# Side-chain replacements in a minibinder against ribokinase

The target is a gammaproteobacterial ribokinase sequence, possibly a single domain: MQNAGSLVVLGSINADHILNLQSFPTPGETVTGNHYQVAFGGKGANQAVAAGRSGANIAFIACTGDDSIGESVRQQLATDNIDITPVSVIKGESTGVALIFVNGEGENVIGIHAGANAALSRRWWKRNVSVLPTRQHY

The starting binder has 66 residues: MKYVIIITVTKEAKNNYDVEGRIYEIDEDGIHLIVNMNDIPIETLEEAEEVAREAQEVFSEEVRRR

Here is the predicted structure of the unmutated complex.
Amino acid sequence: MQNAGSLVVLGSINADHILNLQSFPTPGETVTGNHYQVAFGGKGANQAVAAGRSGANIAFIACTGDDSIGESVRQQLATDNIDITPVSVIKGESTGVALIFVNGEGENVIGIHAGANAALSRRWWKRNVSVLPTRQHY
Amino acid sequence: MKYVIIITVTKEAKNNYDVEGRIYEIDEDGIHLIVNMNDIPIETLEEAEEVAREAQEVFSEEVRRR
Repeated sequence: MQNAGSLVVLGSINADHILNLQSFPTPGETVTGNHYQVAFGGKGANQAVAAGRSGANIAFIACTGDDSIGESVRQQLATDNIDITPVSVIKGESTGVALIFVNGEGENVIGIHAGANAALSRRWWKRNVSVLPTRQHY
Repeated sequence: MKYVIIITVTKEAKNNYDVEGRIYEIDEDGIHLIVNMNDIPIETLEEAEEVAREAQEVFSEEVRRR
């Protein structure tokens, strides 16, 4: 049972680009996949969504790019009962990405580019402490 | 009121470390998670340890504020 109290999550936001293919390409090879999808991911985003869908009062401290995928992620998070006010839009950066190949056996190979997530720092946390829950919120 | 700070460094794979931080608040009603911090993947243990030390400092300040 989810606790009804307040929670702050700080973490990453990624666009996960997932290509299903029979076998992984080797250097120089081109392999055609049979299914492609983009999903919103990142460890921070996944935890925030799970908590929001469970009814927790949650604020999410994170970073996206000023790109169209970042806009889509922010809209999706808002529909999941998450306070996204502390999600920063980093000008000139792309939203973090994970490029994921899944072979016919269900194994994966992942490449990651941090993008806007690199702007997330423990010092940013200090500058945004006013959004953190206090005992008065209970 | 008691607070517990947990900072975990996990080696997920070669050149892939994860740092996670949590603050729990403990009162007569139980143990409550109030802060959960995750970072991006980190390539070296040295960098992960630096992130962990910084997280401890930040979390200690947050507990002091309460």

The site comprises a target strand (Leu7 to Leu10), a helix bearing Lys43 and Gln47, and a partly helical stretch from Asn117 onward. The binder pairs its third strand with the target strand and lays its helix against target Arg122, Trp125 and Lys126. All structures and binding outcomes here are computed rather than measured.

1. The interaction between the target and the Met1Pro/Leu33Ile variant is predicted to suffer. Binder Met1 has no stable contact, whereas Leu33, in the third strand, rests on target Leu7. The variant cannot be placed reliably, so its contacts offer no explanation.

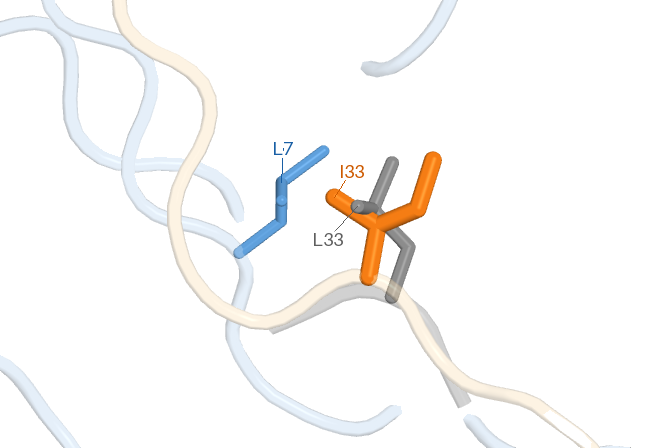
Leu33Ile beside target Leu7, with the old side chain gray, the new one orange and the target blue. Here and below, any dashes link polar atoms that lie close in one sampled model; the text goes by what most predictions agree on, which may be fewer bonds.

2. The binder carrying Asp27Pro and Arg66Met is expected to match the current lead in binding, and is not retained. Position 27, in the second strand, makes no lasting contact in either form. Terminal Arg66 only grazes target Pro133 to Arg135, which may be why losing that contact costs little.

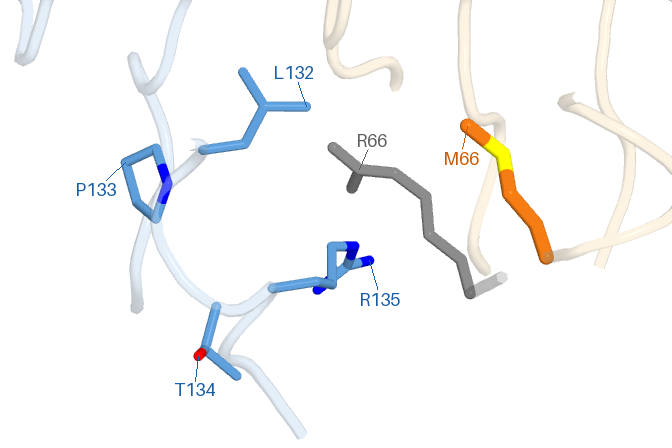
Arg66Met near target Leu132 to Arg135.

3. If Val35Thr is made, predicted binding is poorer. Binder Val35 lightly touches target Leu7 and Val8, and the variant has no dependable placement. Threonine is similar in shape, so its hydroxyl is plausibly unwelcome in these nonpolar surroundings.

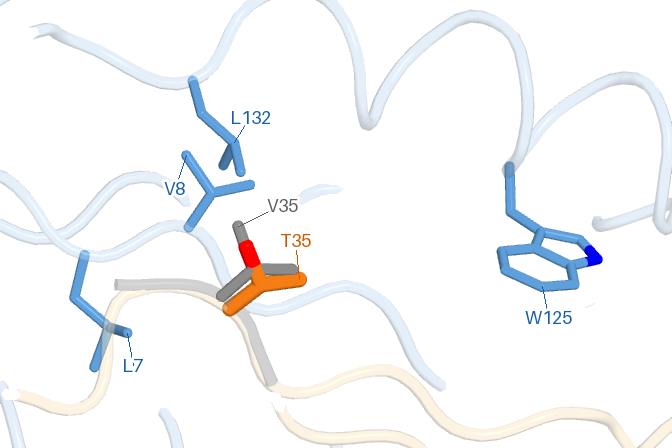
Val35Thr among target Leu7, Val8, Trp125 and Leu132.

4. The modelled interaction benefits from Asn36Leu, and this variant becomes the current lead. Backbone hydrogen bonds to target Val8 and Leu10 persist, while the side chain trades a hydrogen bond to target Gln47 for packing against it. Nonpolar contact seems to suit this strand position, although binder Glu25 and Asp27 also gain contacts with target Arg135.

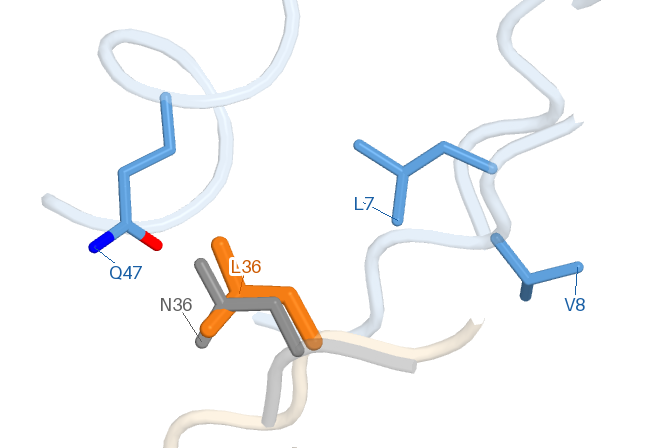
Asn36Leu beside target Leu7, Val8 and Gln47.

5. The binder carrying Val51Trp and Glu62Asn outperforms the current lead in predicted binding, and both helix replacements are kept. Val51 has no persistent contact in the lead, but the larger tryptophan reaches target Trp125. Asn62 retains glutamate's contact with target Leu132 and loses Val129. Aromatic packing is a plausible cause, but neither replacement is tested alone.

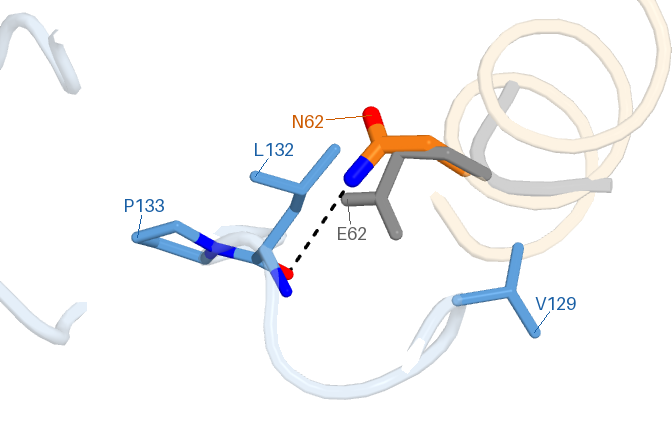
Glu62Asn near target Val129, Leu132 and Pro133.

6. If Glu25Leu and Arg65Met are made, binding is expected to be far poorer. Strand position 25 has no stable contact either way, while Met65 gives up arginine's packing on target Ser130. The binder shifts, separating its Glu20 from target Lys43 and Gln47, and its Ile40 from target Asn117.

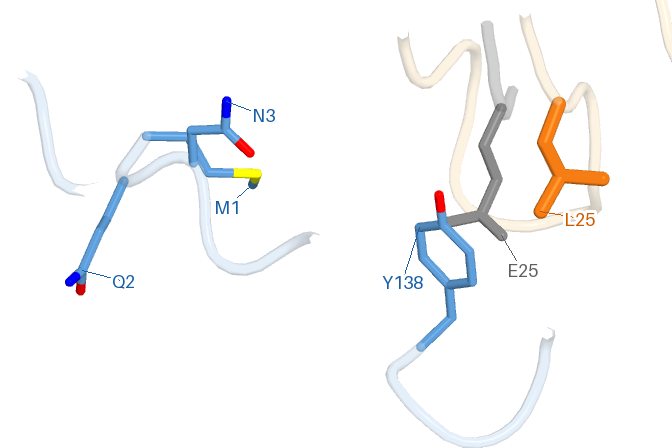
Glu25Leu with target Met1, Gln2, Asn3 and Tyr138.

7. The computed interaction suffers with Leu36Trp and Trp51Phe. Trp36 preserves the strand pairing and adds contact with target Leu7, and Phe51 still meets target Trp125. However, binder Glu20 loses target Lys43 and Gln47. Either excess bulk at 36 or the smaller ring at 51 could be responsible.

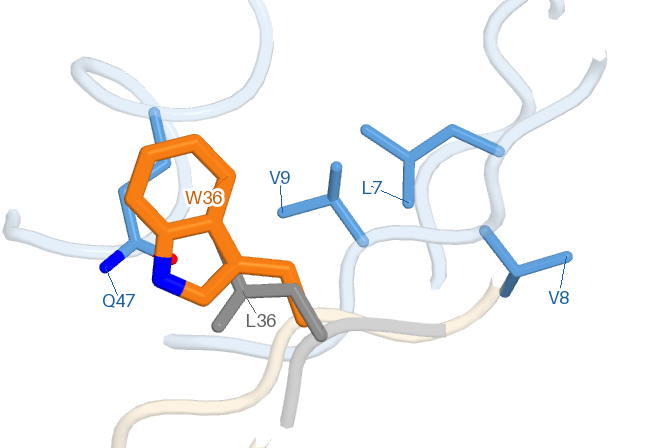
Leu36Trp beside target Leu7 to Val9 and Gln47.

8. The binder carrying the reversion Leu36Asn is predicted to underperform the current lead. The hydrogen bond to target Gln47 returns in place of packing, and binder Glu20 loses its salt bridge to target Lys43. This supports the preference for leucine in a second background.

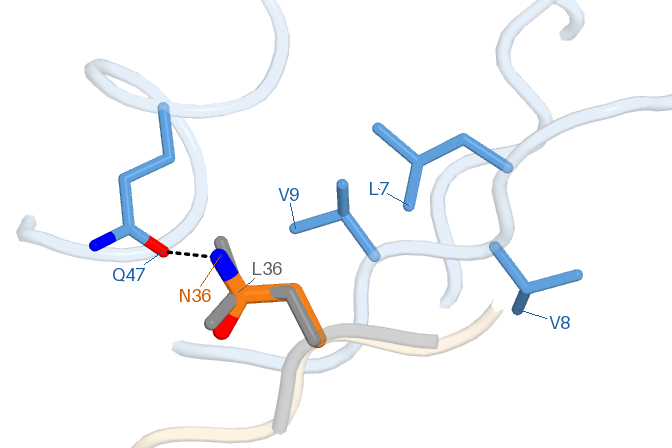
Leu36Asn beside target Leu7 to Val9 and Gln47.

9. If Ile40Ala is made, modelled binding is poorer. In the loop after the third strand, binder Ile40 lies against target Ala114 and Asn117. Alanine holds neither contact, presumably because its methyl group is too short.

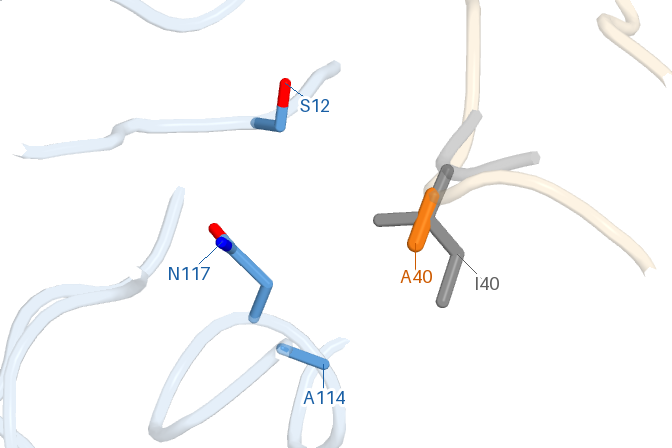
Ile40Ala near target Ser12, Ala114 and Asn117.

10. The interaction with the Asp27Gln/Asn38Ser variant is predicted to benefit, and both replacements are carried forward. Gln27 just brushes target Arg135. Ser38 keeps the backbone bond to target Leu10 and the packing on Lys43, but here lacks asparagine's hydrogen bond to Gln47. A smaller residue may fit better, though the contacts do not clearly explain the gain.

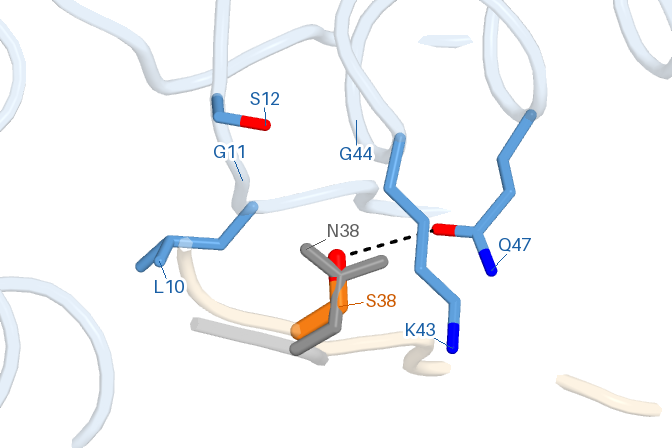
Asn38Ser among target Leu10 to Ser12, Lys43, Gly44 and Gln47.

11. The binder carrying Ile34Pro and Phe59Trp falls far below the current lead in predicted binding. Trp59, in the helix, gains contact with target Trp125, but position 34 loses its backbone bond to target Val8. The binder shifts, and its Val35 now pairs with that residue. Proline lacks an amide hydrogen, so disrupted strand pairing is the likelier cause.

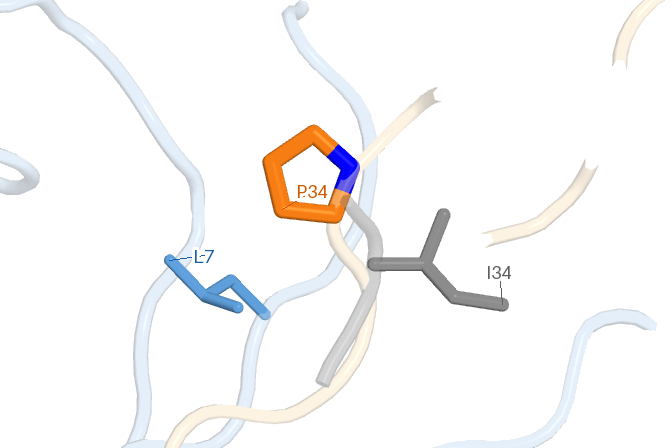
Ile34Pro beside target Leu7, with the old binder laid onto the new pose.

12. If Val19Thr and Ser38Asp are made, binding is expected to be much poorer. Thr19, in the second strand, loses valine's faint contact with target Lys43, while Asp38 keeps serine's contacts. The binder moves, its Glu20 leaving target Lys43 and Gln47, and its Ile40 leaving target Asn117. Another carboxylate may compete with the acids already around that lysine.

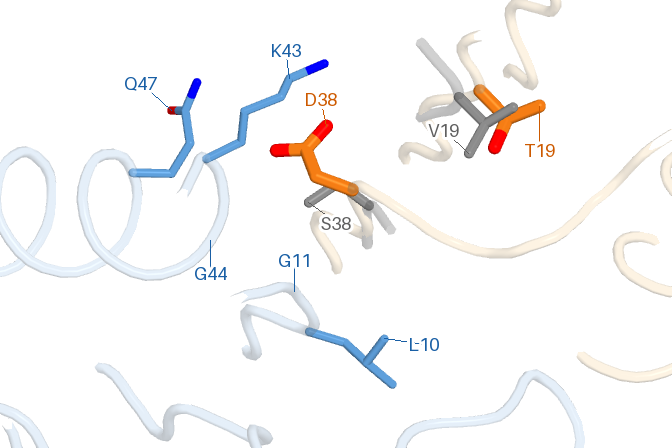
Ser38Asp and Val19Thr with target Leu10, Gly11, Lys43, Gly44 and Gln47.

13. The modelled interaction suffers greatly with Val35Tyr and Pro41Phe. Both rings add packing, Tyr35 against target Val8 and the loop residue Phe41 against target Ala98 and Ile110, besides Ile112. Yet binder Asp18 loses its salt bridge to target Lys43, and binder Ile40 and Trp51 part from target Asn117 and Trp125, respectively. The added bulk appears to displace more valuable contacts.

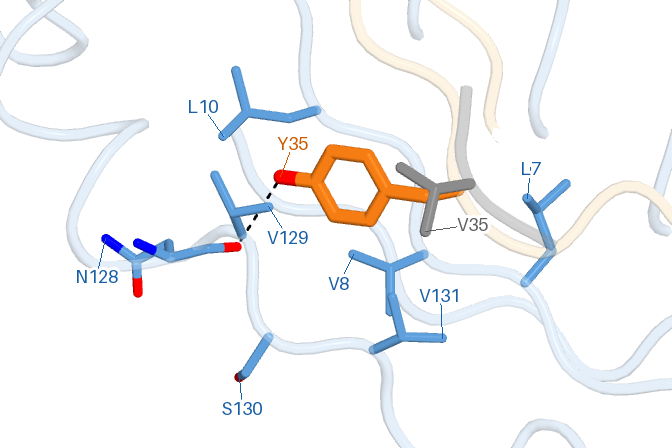
Val35Tyr among target Leu7, Val8, Leu10 and Asn128 to Val131.

14. The binder carrying Ser38Asp and Ile40Gln underperforms the current lead in computed binding. Asp38 adds hydrogen bonds to the backbone of target Ser12 and Gly44. Gln40 exchanges packing on target Asn117 for contact with Ser12 and a hydrogen bond to Asn14. These bonds may not repay the cost of stripping water from polar groups.

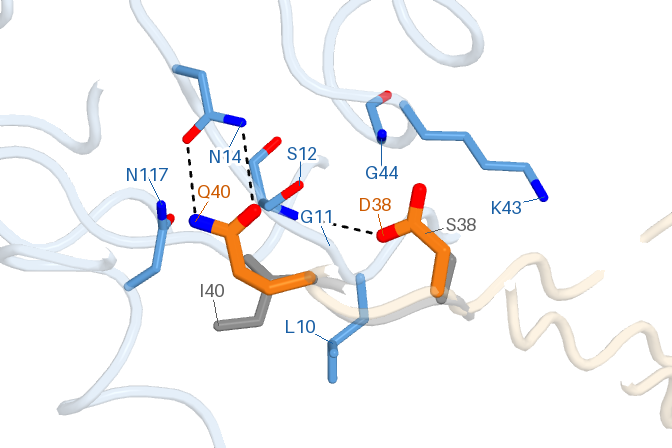
Ser38Asp and Ile40Gln with target residues including Ser12, Asn14, Lys43, Gly44 and Asn117.

15. If Asp18Gln and Arg66Lys are made, predicted binding is poorer. Neutral Gln18, in the second strand, cannot keep the salt bridge to target Lys43. Lys66 still bonds to the backbone of target Pro133 but no longer rests on Thr134. Either loss could matter.

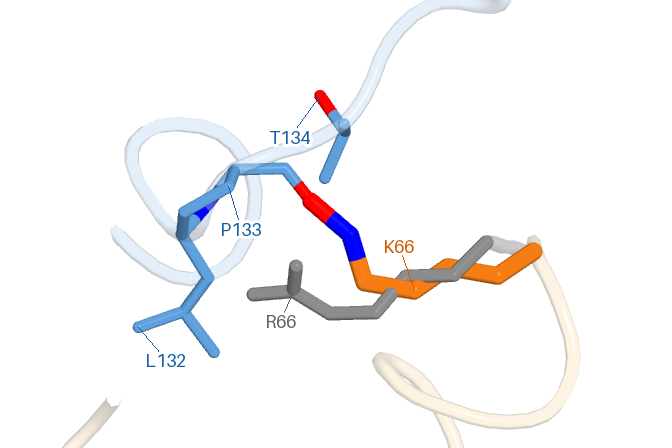
Arg66Lys near target Leu132, Pro133 and Thr134.

16. The interaction with the Val35Ile/Asp39Thr variant is expected to benefit, and both replacements are kept. Where valine only skims the target strand, Ile35 reaches target Leu132. In the loop, Thr39 settles against target Trp125, which aspartate scarcely meets. Binder Glu12 also gains a salt bridge to target Lys43, and binder Trp51 contacts target Ser121. Modest additions of nonpolar surface probably help, though their shares cannot be separated.

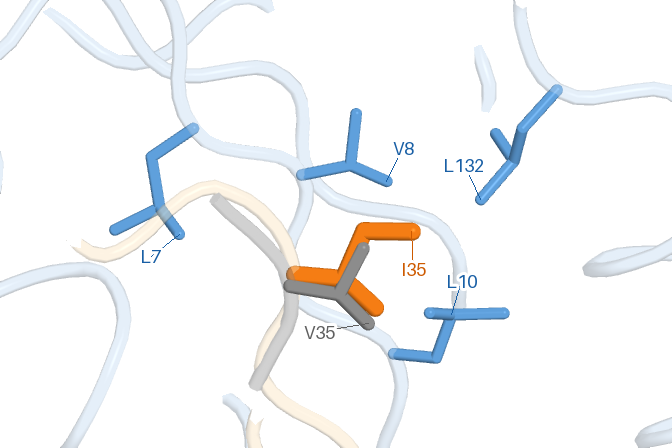
Val35Ile among target Leu7, Val8, Leu10 and Leu132.

The best design combines Asp27Gln, Val35Ile, Asn36Leu, Asn38Ser, Asp39Thr, Val51Trp and Glu62Asn, and is predicted to bind far better than the start: MKYVIIITVTKEAKNNYDVEGRIYEIQEDGIHLIILMSTIPIETLEEAEEWAREAQEVFSENVRRR

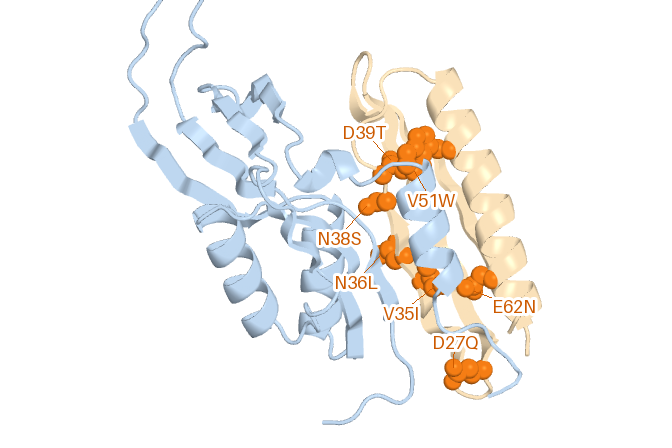
The final complex, with the target pale blue, the binder pale orange and side chains that differ from the start as orange spheres.

The predictions favor a binder whose positions 34, 36 and 38 pair through the backbone with target Val8 and Leu10. Along this strand and the following loop, they prefer medium aliphatic side chains at 35, 36 and 40, the positions tested by single replacements. Paired replacements suggest a small neutral residue at 38, with Thr39 and Trp51 against target Trp125. In the best model, binder acids at 12, 18 and 20 surround target Lys43, and those at 50 and 54 meet target Arg122.

The predictions disfavor threonine at 35, asparagine at 36 and truncation at 40. With less certain attribution, they also argue against proline in the pairing strand, large rings at 35, 36 or 41, aspartate at 38, and removal of Asp18 or Arg65. New contacts appear most useful when they leave the strand pairing and the salt bridges to target Lys43 intact.